# Mutating a nanobody against a Pseudomonas monooxygenase

Our target was the antibiotic biosynthesis monooxygenase of Pseudomonas alcaligenes: MPQAIVGLVSCQAMRNQAATLEQRLVELQQRILTDAACQGCELLRQGEVWQLRGLWVSRQALEANLRLPHLQEMLGRLLGEGLVQRLELYQEASGFSRSSGG

Our starting binder was this nanobody: QVQLVESGGGLVQAGASLRLSCAASGSLPSLRGITFGWYRQAPGKQRELVAAIDLESGSTNYADSVKGRFTISRDRAKNMVYLQMNSLKPEDTAVYYCNFRHVGPSYLYWSWGQGTQVTVSS

Predicted structure:
């Protein structure tokens, strides 16, 4: 049964790059929100780590979005501009779609 | 999570050699899909790949500008990755960063060390 997927991009800023990183993450958030399969995308900060949390209609939709050339270009610039000390991109099943019988 | 610490940089004359080291700490639950790399960044330029090594197979890849002069290697028992840099040229001057990359079908983990300065004078 297809279910909504949470896509996550978690970033720790390089020293003295927090403001620039946040600006780039806002740009990425805005771009992600234009995709028809994205149901919402929020940018959160937890200490020195930022998270983009996108809600997607399916895993396949998230994976297709990640392959888009301009998405790859934006991620590549994040890494190449030396803004992040660490970046993790991963996904979780939506909590609303999780079976209680697990 | 993987933490990376580089060492071995410095100021040397053209033609000299340096050996950079990168100590990796943390959990490495699988060798598959893991690449260690050395990148460098000169002032005003983007970071560029210098050399990479696949952790499981030991397969290597080098930038054209360093082939024959630089060698990447790994010590799996010590979680160390090395860059042997021979016949250094002023154009090799840069901050050198160790990189850890773990890739799966819908997963990416990417981490840099803090960098170590290499300066090659004429």
């Amino acid at each position: 049964m297809p279910q909504a997927i949470v896509g996550l991009v978690s970033c720790q800023a390089m020293r003295n790059q927090a403001a620039t990183l946040e600006q780039r993450l806002v740009e990425l958030q805005q771009r992600i929100l234009t995709d028809a399969a994205c149901q919402g995308c929020e940018l959160l900060r937890q200490g020195e780590v930022w998270q983009l949390r996108g809600l997607w209609v399916s895993r396949q939709a998230l994976e297709a979005n990640l392959r888009l050339p301009h998405l790859q270009e934006m991620l590549g610039r994040l890494l190449g501009e030396g803004l992040v000390q660490r970046l993790e991109l991963y996904q979780e099943a939506s909590g609303f779609s999780r079976s209680s019988g697990g | 999570q993987v933490q990376l610490v580089e060492s071995g940089g410095g100021l040397v004359q053209a033609g000299a050699s340096l050996r950079l080291s990168c100590a990796a700490s943390g959990s490495l639950p699988s060798l598959r899909g893991i690449t260690f790399g050395w990148y460098r960044q000169a002032p005003g330029k983007q970071r560029e790949l210098v050399a990479a090594i696949d952790l499981e197979s030991g397969s290597t890849n080098y930038a054209d500008s360093v082939k024959g002069r630089f060698t990447i290697s790994r010590d799996r028992a010590k979680n160390m990755v090395y860059l042997q840099m021979n016949s250094l040229k002023p154009e090799d001057t840069a901050v050198y960063y160790c990189n850890f990359r773990h890739v799966g079908p819908s997963y990416l983990y990417w981490s840099w060390g803090q960098g170590t300065q290499v300066t090659v004078s004429s």

The site centered on the target strand from Q85 to Q91. The binder's CDR3 loop ran alongside it, with L108, W110 and framework residue W112 making backbone hydrogen bonds to target L89, L87 and Q85, respectively. Numbering is sequential along each chain, with no antibody scheme.

All structures and binding outcomes here were computed, and none was measured. Each mutant was built from the best binder so far, the reference, and compared with it.

## Y109 to M, S111 to D

We began with Y to M at position 109 and S to D at position 111, and predicted binding was greatly reduced. Binder Y109 had rested against target R86 and E88, while S111 only grazed Q85 and R86. The mutant could not be placed reliably, and neither mutation could be singled out.

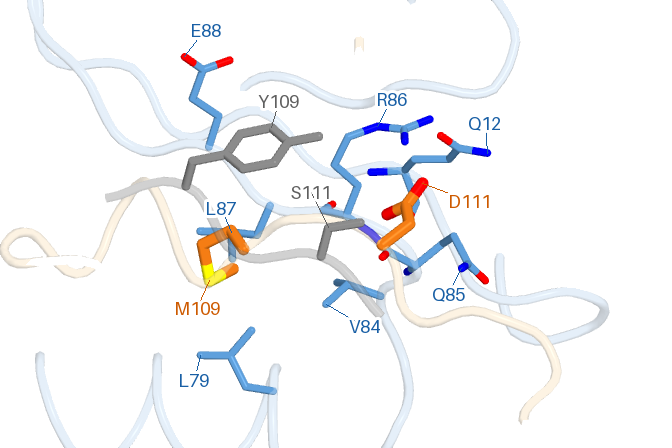
Binder M109 and D111 overlaid on the reference pose near target Q85, R86 and E88, with old side chains gray, new ones orange and target residues blue. Only one of the repeated predictions is pictured each time, with dashes for its possible hydrogen bonds; some don't hold up in repeat predictions, and the text doesn't count them.

## W110 to Y

With W to Y at position 110, predicted affinity increased sharply. The tyrosine kept the backbone bond to target L87 and the contact with L79, and added packing against V84. Its smaller ring may have fitted this hydrophobic patch better. This mutant became the reference.

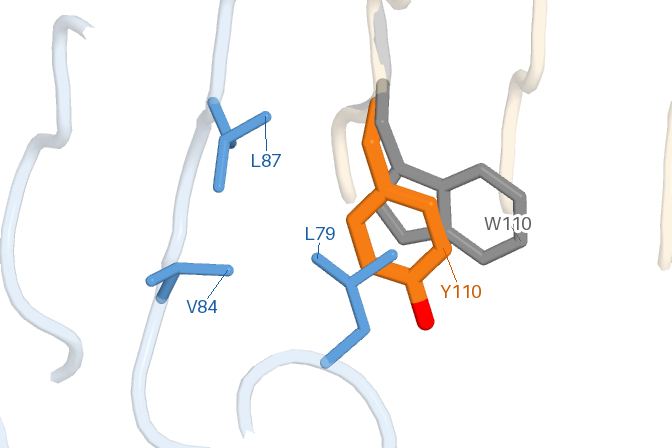
W to Y at position 110, beside target L79, V84 and L87.

## S106 to T, Y110 to W

Combining S to T at position 106 with Y to W at position 110 was computed to be strongly unfavorable. Threonine lost serine's packing against target E63 and its hydrogen bond to Q91, and tryptophan gave up target V84. Undoing the previous gain probably explained much of the drop.

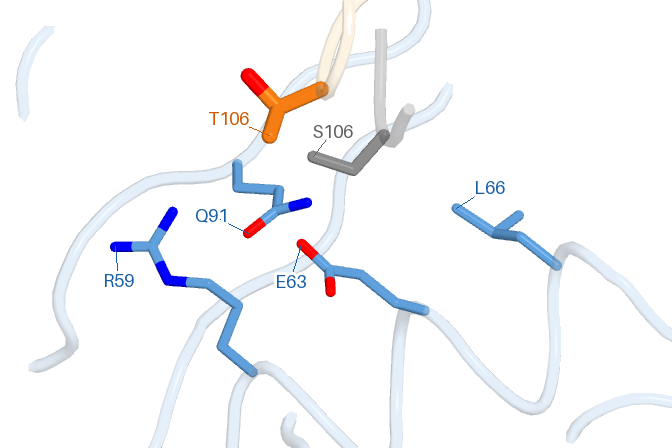
S to T at position 106, near target R59, E63 and Q91.

## Y109 to N, S111 to K

Next came Y to N at position 109 and S to K at position 111, and predicted affinity decreased steeply. No dependable pose emerged. Removing the ring from target R86 and E88 could have been responsible, as could placing a positive charge near that arginine.

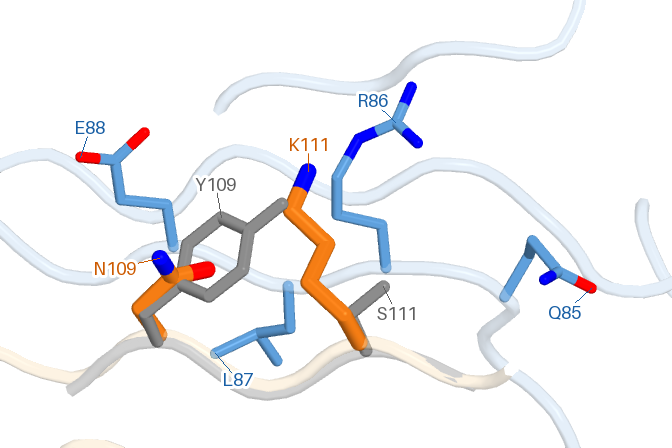
Binder N109 and K111 overlaid on the reference pose near target Q85, R86 and E88.

## Y109 to D

On its own, Y to D at position 109 greatly reduced predicted binding, leaving the binder's placement uncertain. Aspartate presumably could not replace the ring's broad contact with target R86 and E88, and E88 may have repelled it.

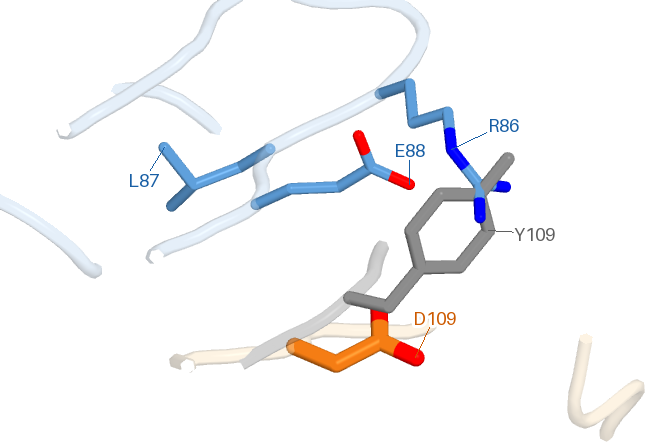
Y to D at position 109, with target R86, L87 and E88.

## S106 to G, L108 to F

The pairing of S to G at position 106 and L to F at position 108 was computed to be favorable. Glycine gave up serine's firm contacts with target E63 and Q91. Phenylalanine kept the backbone bond to target L89 and extended the packing from L87 to L79. Fuller hydrophobic coverage was a plausible cause, though neither mutation was tested alone. Both were carried forward.

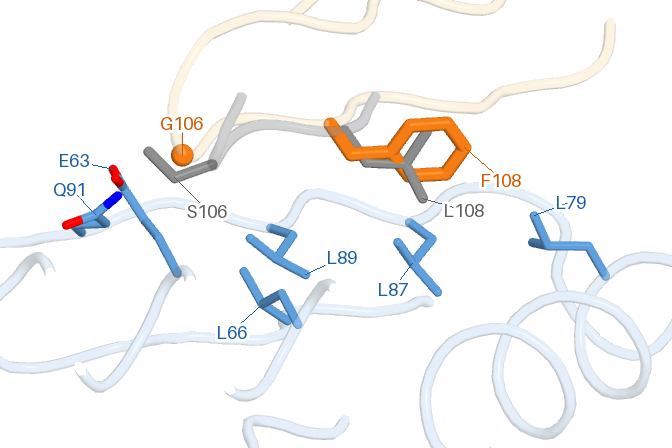
New binder residues G106 and F108, with target E63, L79, L87 and Q91.

## F108 to Y, Y109 to L

After F to Y at position 108 and Y to L at position 109, predicted affinity decreased sharply. Binder residue 108 lost its packing against target L87, and residue 109 lost R86. Target E88 also lost hydrogen bonds from binder Q1 and Y107, along with Y107's packing. The added hydroxyl may have suited the leucine patch poorly.

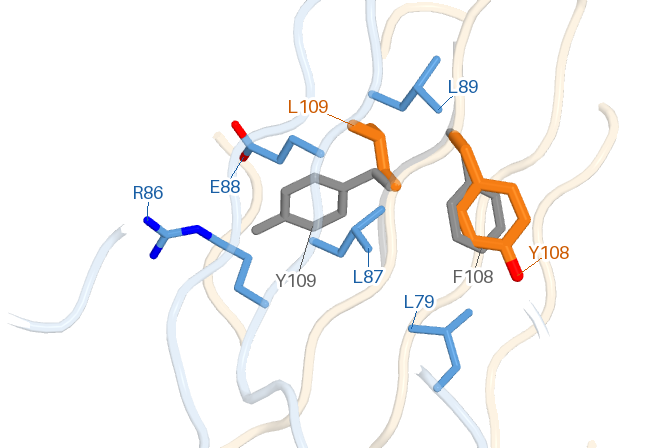
New binder residues Y108 and L109, with target L79, R86, L87 and E88.

## Y109 to L, S111 to G

When Y to L at position 109 came with S to G at position 111, predicted binding was reduced. Glycine, like serine, only brushed the target. Leucine again held target E88 without R86, and binder Y107 again let go of E88, although binder Q1 gained packing there. The repetition suggested that the ring at 109 also steadied its neighbor.

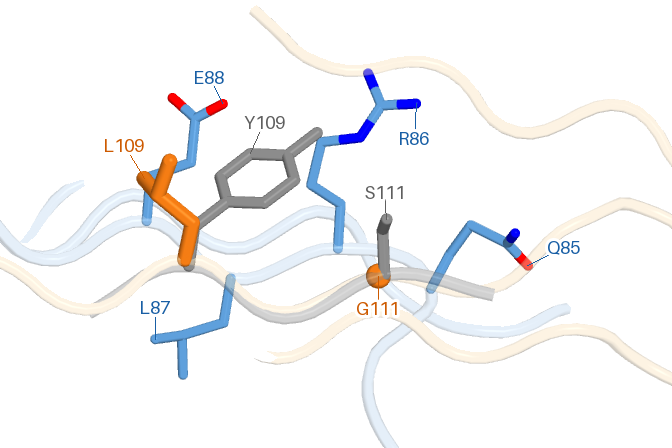
New binder residues L109 and G111, with target Q85, R86 and E88.

## Y107 to L, S111 to D

Together, Y to L at position 107 and S to D at position 111 were computed to be highly unfavorable. Binder Y107 had lain against target E88 and Y90 and hydrogen-bonded to E88, a bond leucine's side chain cannot make. With two mutations and no trustworthy pose, the cause stayed unresolved.

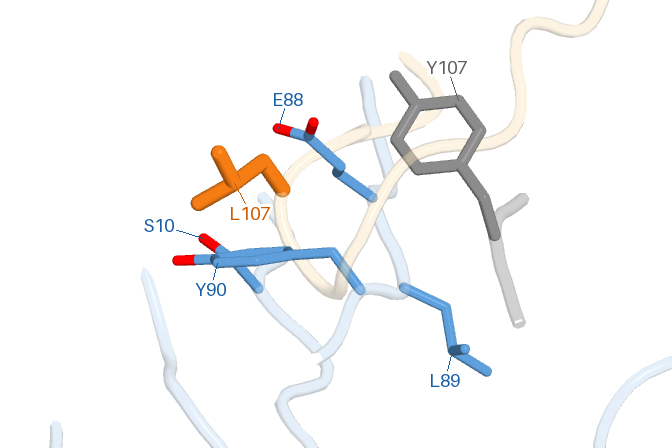
Y to L at position 107, overlaid on the reference pose near target E88 and Y90.

## Y110 to A

Mutating Y to A at position 110 decreased predicted affinity. The backbone bond to target L87 survived, but packing against L79 and V84 vanished, and binder Q1 shifted from target E88 to R86. Since tryptophan had also trailed tyrosine, fit apparently mattered more than bulk.

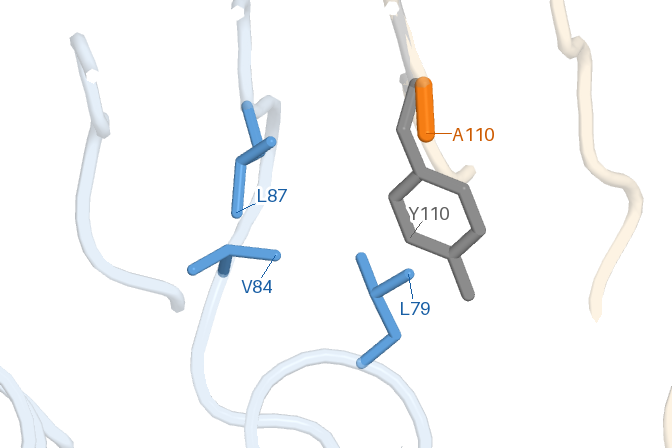
Y to A at position 110, beside target L79, V84 and L87.

## F36 to V, G104 to Q

With F to V at position 36, in CDR1, and G to Q at position 104, in CDR3, predicted binding was improved. Neither position touched the target consistently before or after, so their contacts did not explain the gain. Both mutations entered the reference, in which binder G106 now made a backbone hydrogen bond to target Q91, and S111 rested against target R86.

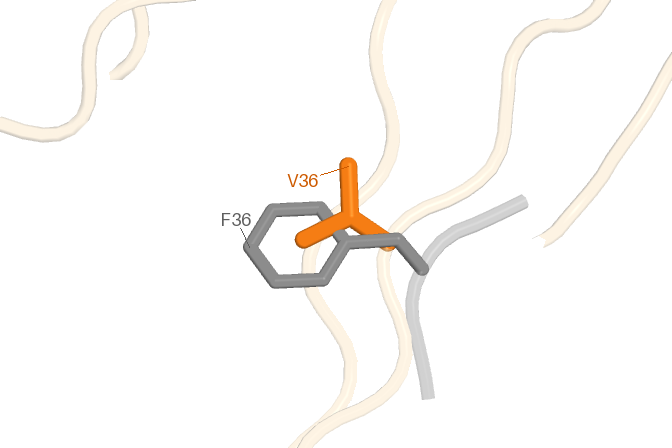
F to V at position 36, with no target residue near enough to draw.

## G106 to Q

Changing G to Q at position 106 left predicted binding essentially unchanged. Glutamine traded the backbone bond to target Q91 for packing against R59, and binder F108 gained packing against target L89. These changes may have balanced out, and the reference kept glycine.

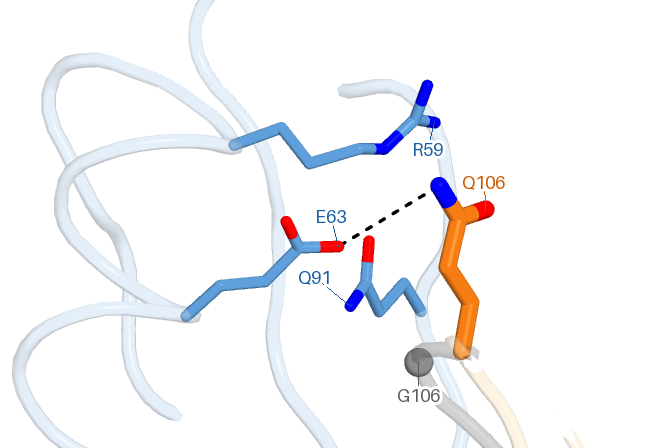
G to Q at position 106, near target R59, E63 and Q91.

## Y109 to F, Y110 to R

For Y to F at position 109 plus Y to R at position 110, predicted binding was severely reduced, and no reliable pose was found. Arginine's charge seemed a poor match for target L79 and V84, where tyrosine had sat, but this mutant alone could not separate the two mutations.

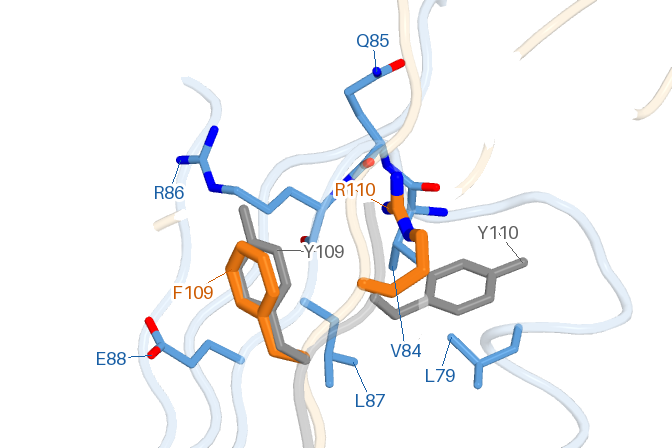
Binder F109 and R110 overlaid on the reference pose near target L79, V84, R86 and E88.

## Y109 to F

Taken alone, Y to F at position 109 was computed to be about neutral, and it was not kept. The ring still lay against target R86 and E88, although binder Y110 lost target V84. The hydroxyl at 109 thus looked dispensable, which pointed to arginine as the previous mutant's main problem.

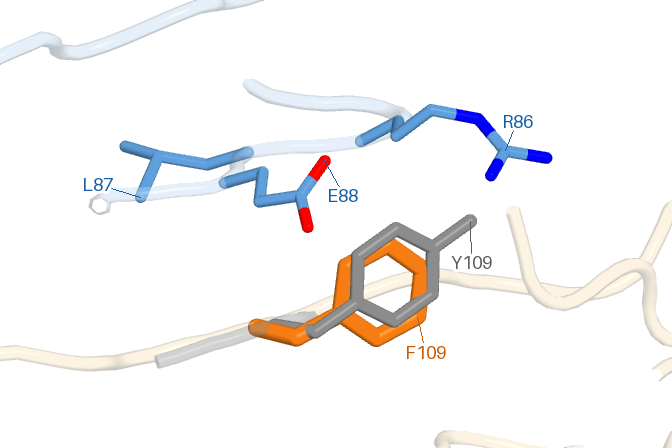
Y to F at position 109, with target R86, L87 and E88.

## G106 to D, S111 to T

With G to D at position 106 and S to T at position 111, predicted affinity was roughly unchanged. Aspartate replaced the bond to target Q91 with a salt bridge to R59, perhaps offset by repulsion from nearby E63. Threonine contacted target R86 as serine had. The reference stayed.

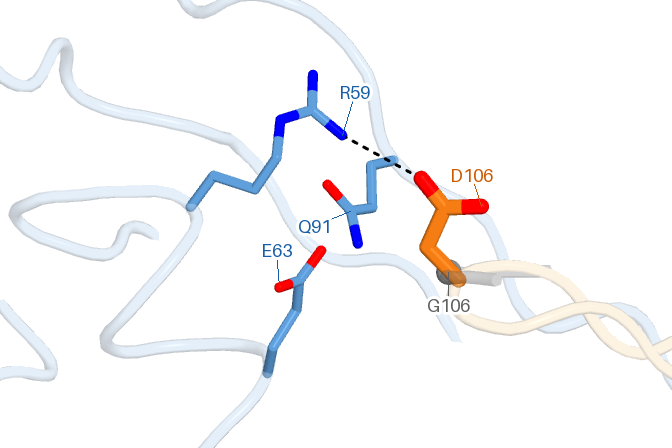
G to D at position 106, near target R59, E63 and Q91.

## G106 to Q, Y107 to F

Introducing G to Q at position 106 with Y to F at position 107 greatly decreased predicted affinity. Glutamine packed against target Q91 in place of the backbone bond, and binder F108 gained packing against target L89. Binder F107 still lay against target E88 and Y90 but lacked the hydrogen bond to E88. Because the glutamine alone had been neutral, the missing hydroxyl was the likely cause.

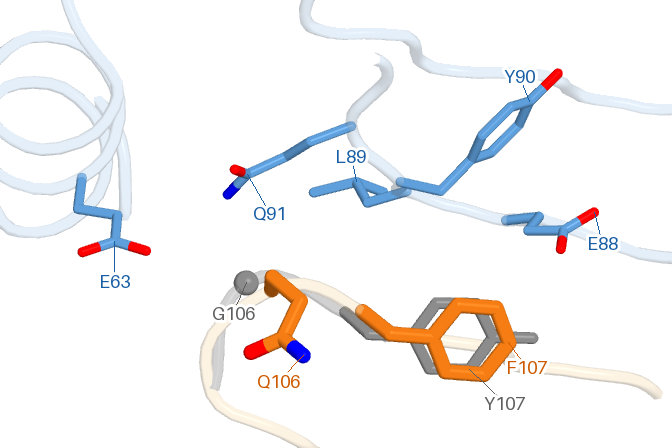
New binder residues Q106 and F107, with target E88, Y90 and Q91.

## S111 to Y

The mutation S to Y at position 111 was computed to be very unfavorable. Tyrosine still contacted target R86, but binder Y109 lost its own packing there. Binder W112 also lost its packing against target Q85, and G106 its bond to target Q91. The large ring probably crowded the paired strands.

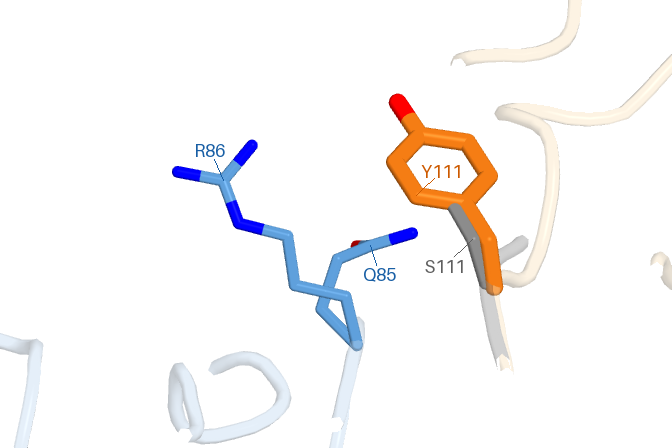
S to Y at position 111, beside target Q85 and R86.

## What this target wants from a binder

The best design carried V36, Q104, G106, F108 and Y110. Its interface was modelled with confidence, and predicted binding was greatly improved over the start.

Here is its sequence: QVQLVESGGGLVQAGASLRLSCAASGSLPSLRGITVGWYRQAPGKQRELVAAIDLESGSTNYADSVKGRFTISRDRAKNMVYLQMNSLKPEDTAVYYCNFRHVQPGYFYYSWGQGTQVTVSS

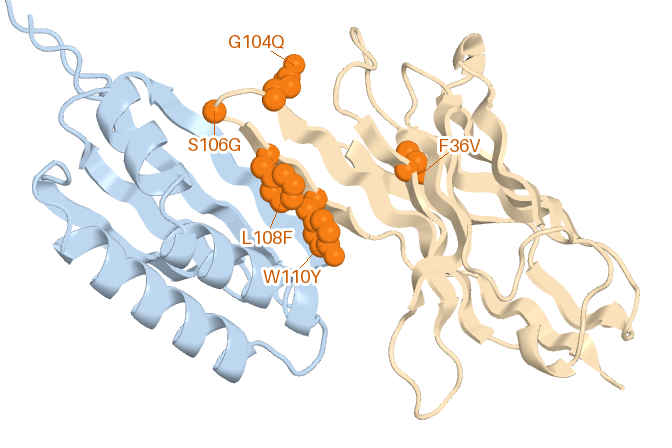
The final complex, with the target pale blue, the binder pale orange and side chains that differ from the start as orange spheres.

The predictions favored a binder whose backbone at 108, 110 and 112 paired with the target strand, with W112 resting against target M14 and Q85. The target's hydrophobic patch of L79, V84 and L87 was best served by phenylalanine at 108 and tyrosine at 110. On the strand's other face, they favored a tyrosine at 107 that could hydrogen-bond to target E88, and an aromatic ring at 109 across R86 and E88. Position 111 suited a small serine or threonine, while 106 tolerated several side chains.

The predictions argued against losing the hydroxyl at 107 or the ring at 109, against tryptophan, alanine and probably arginine at 110, and against a bulky ring at 111.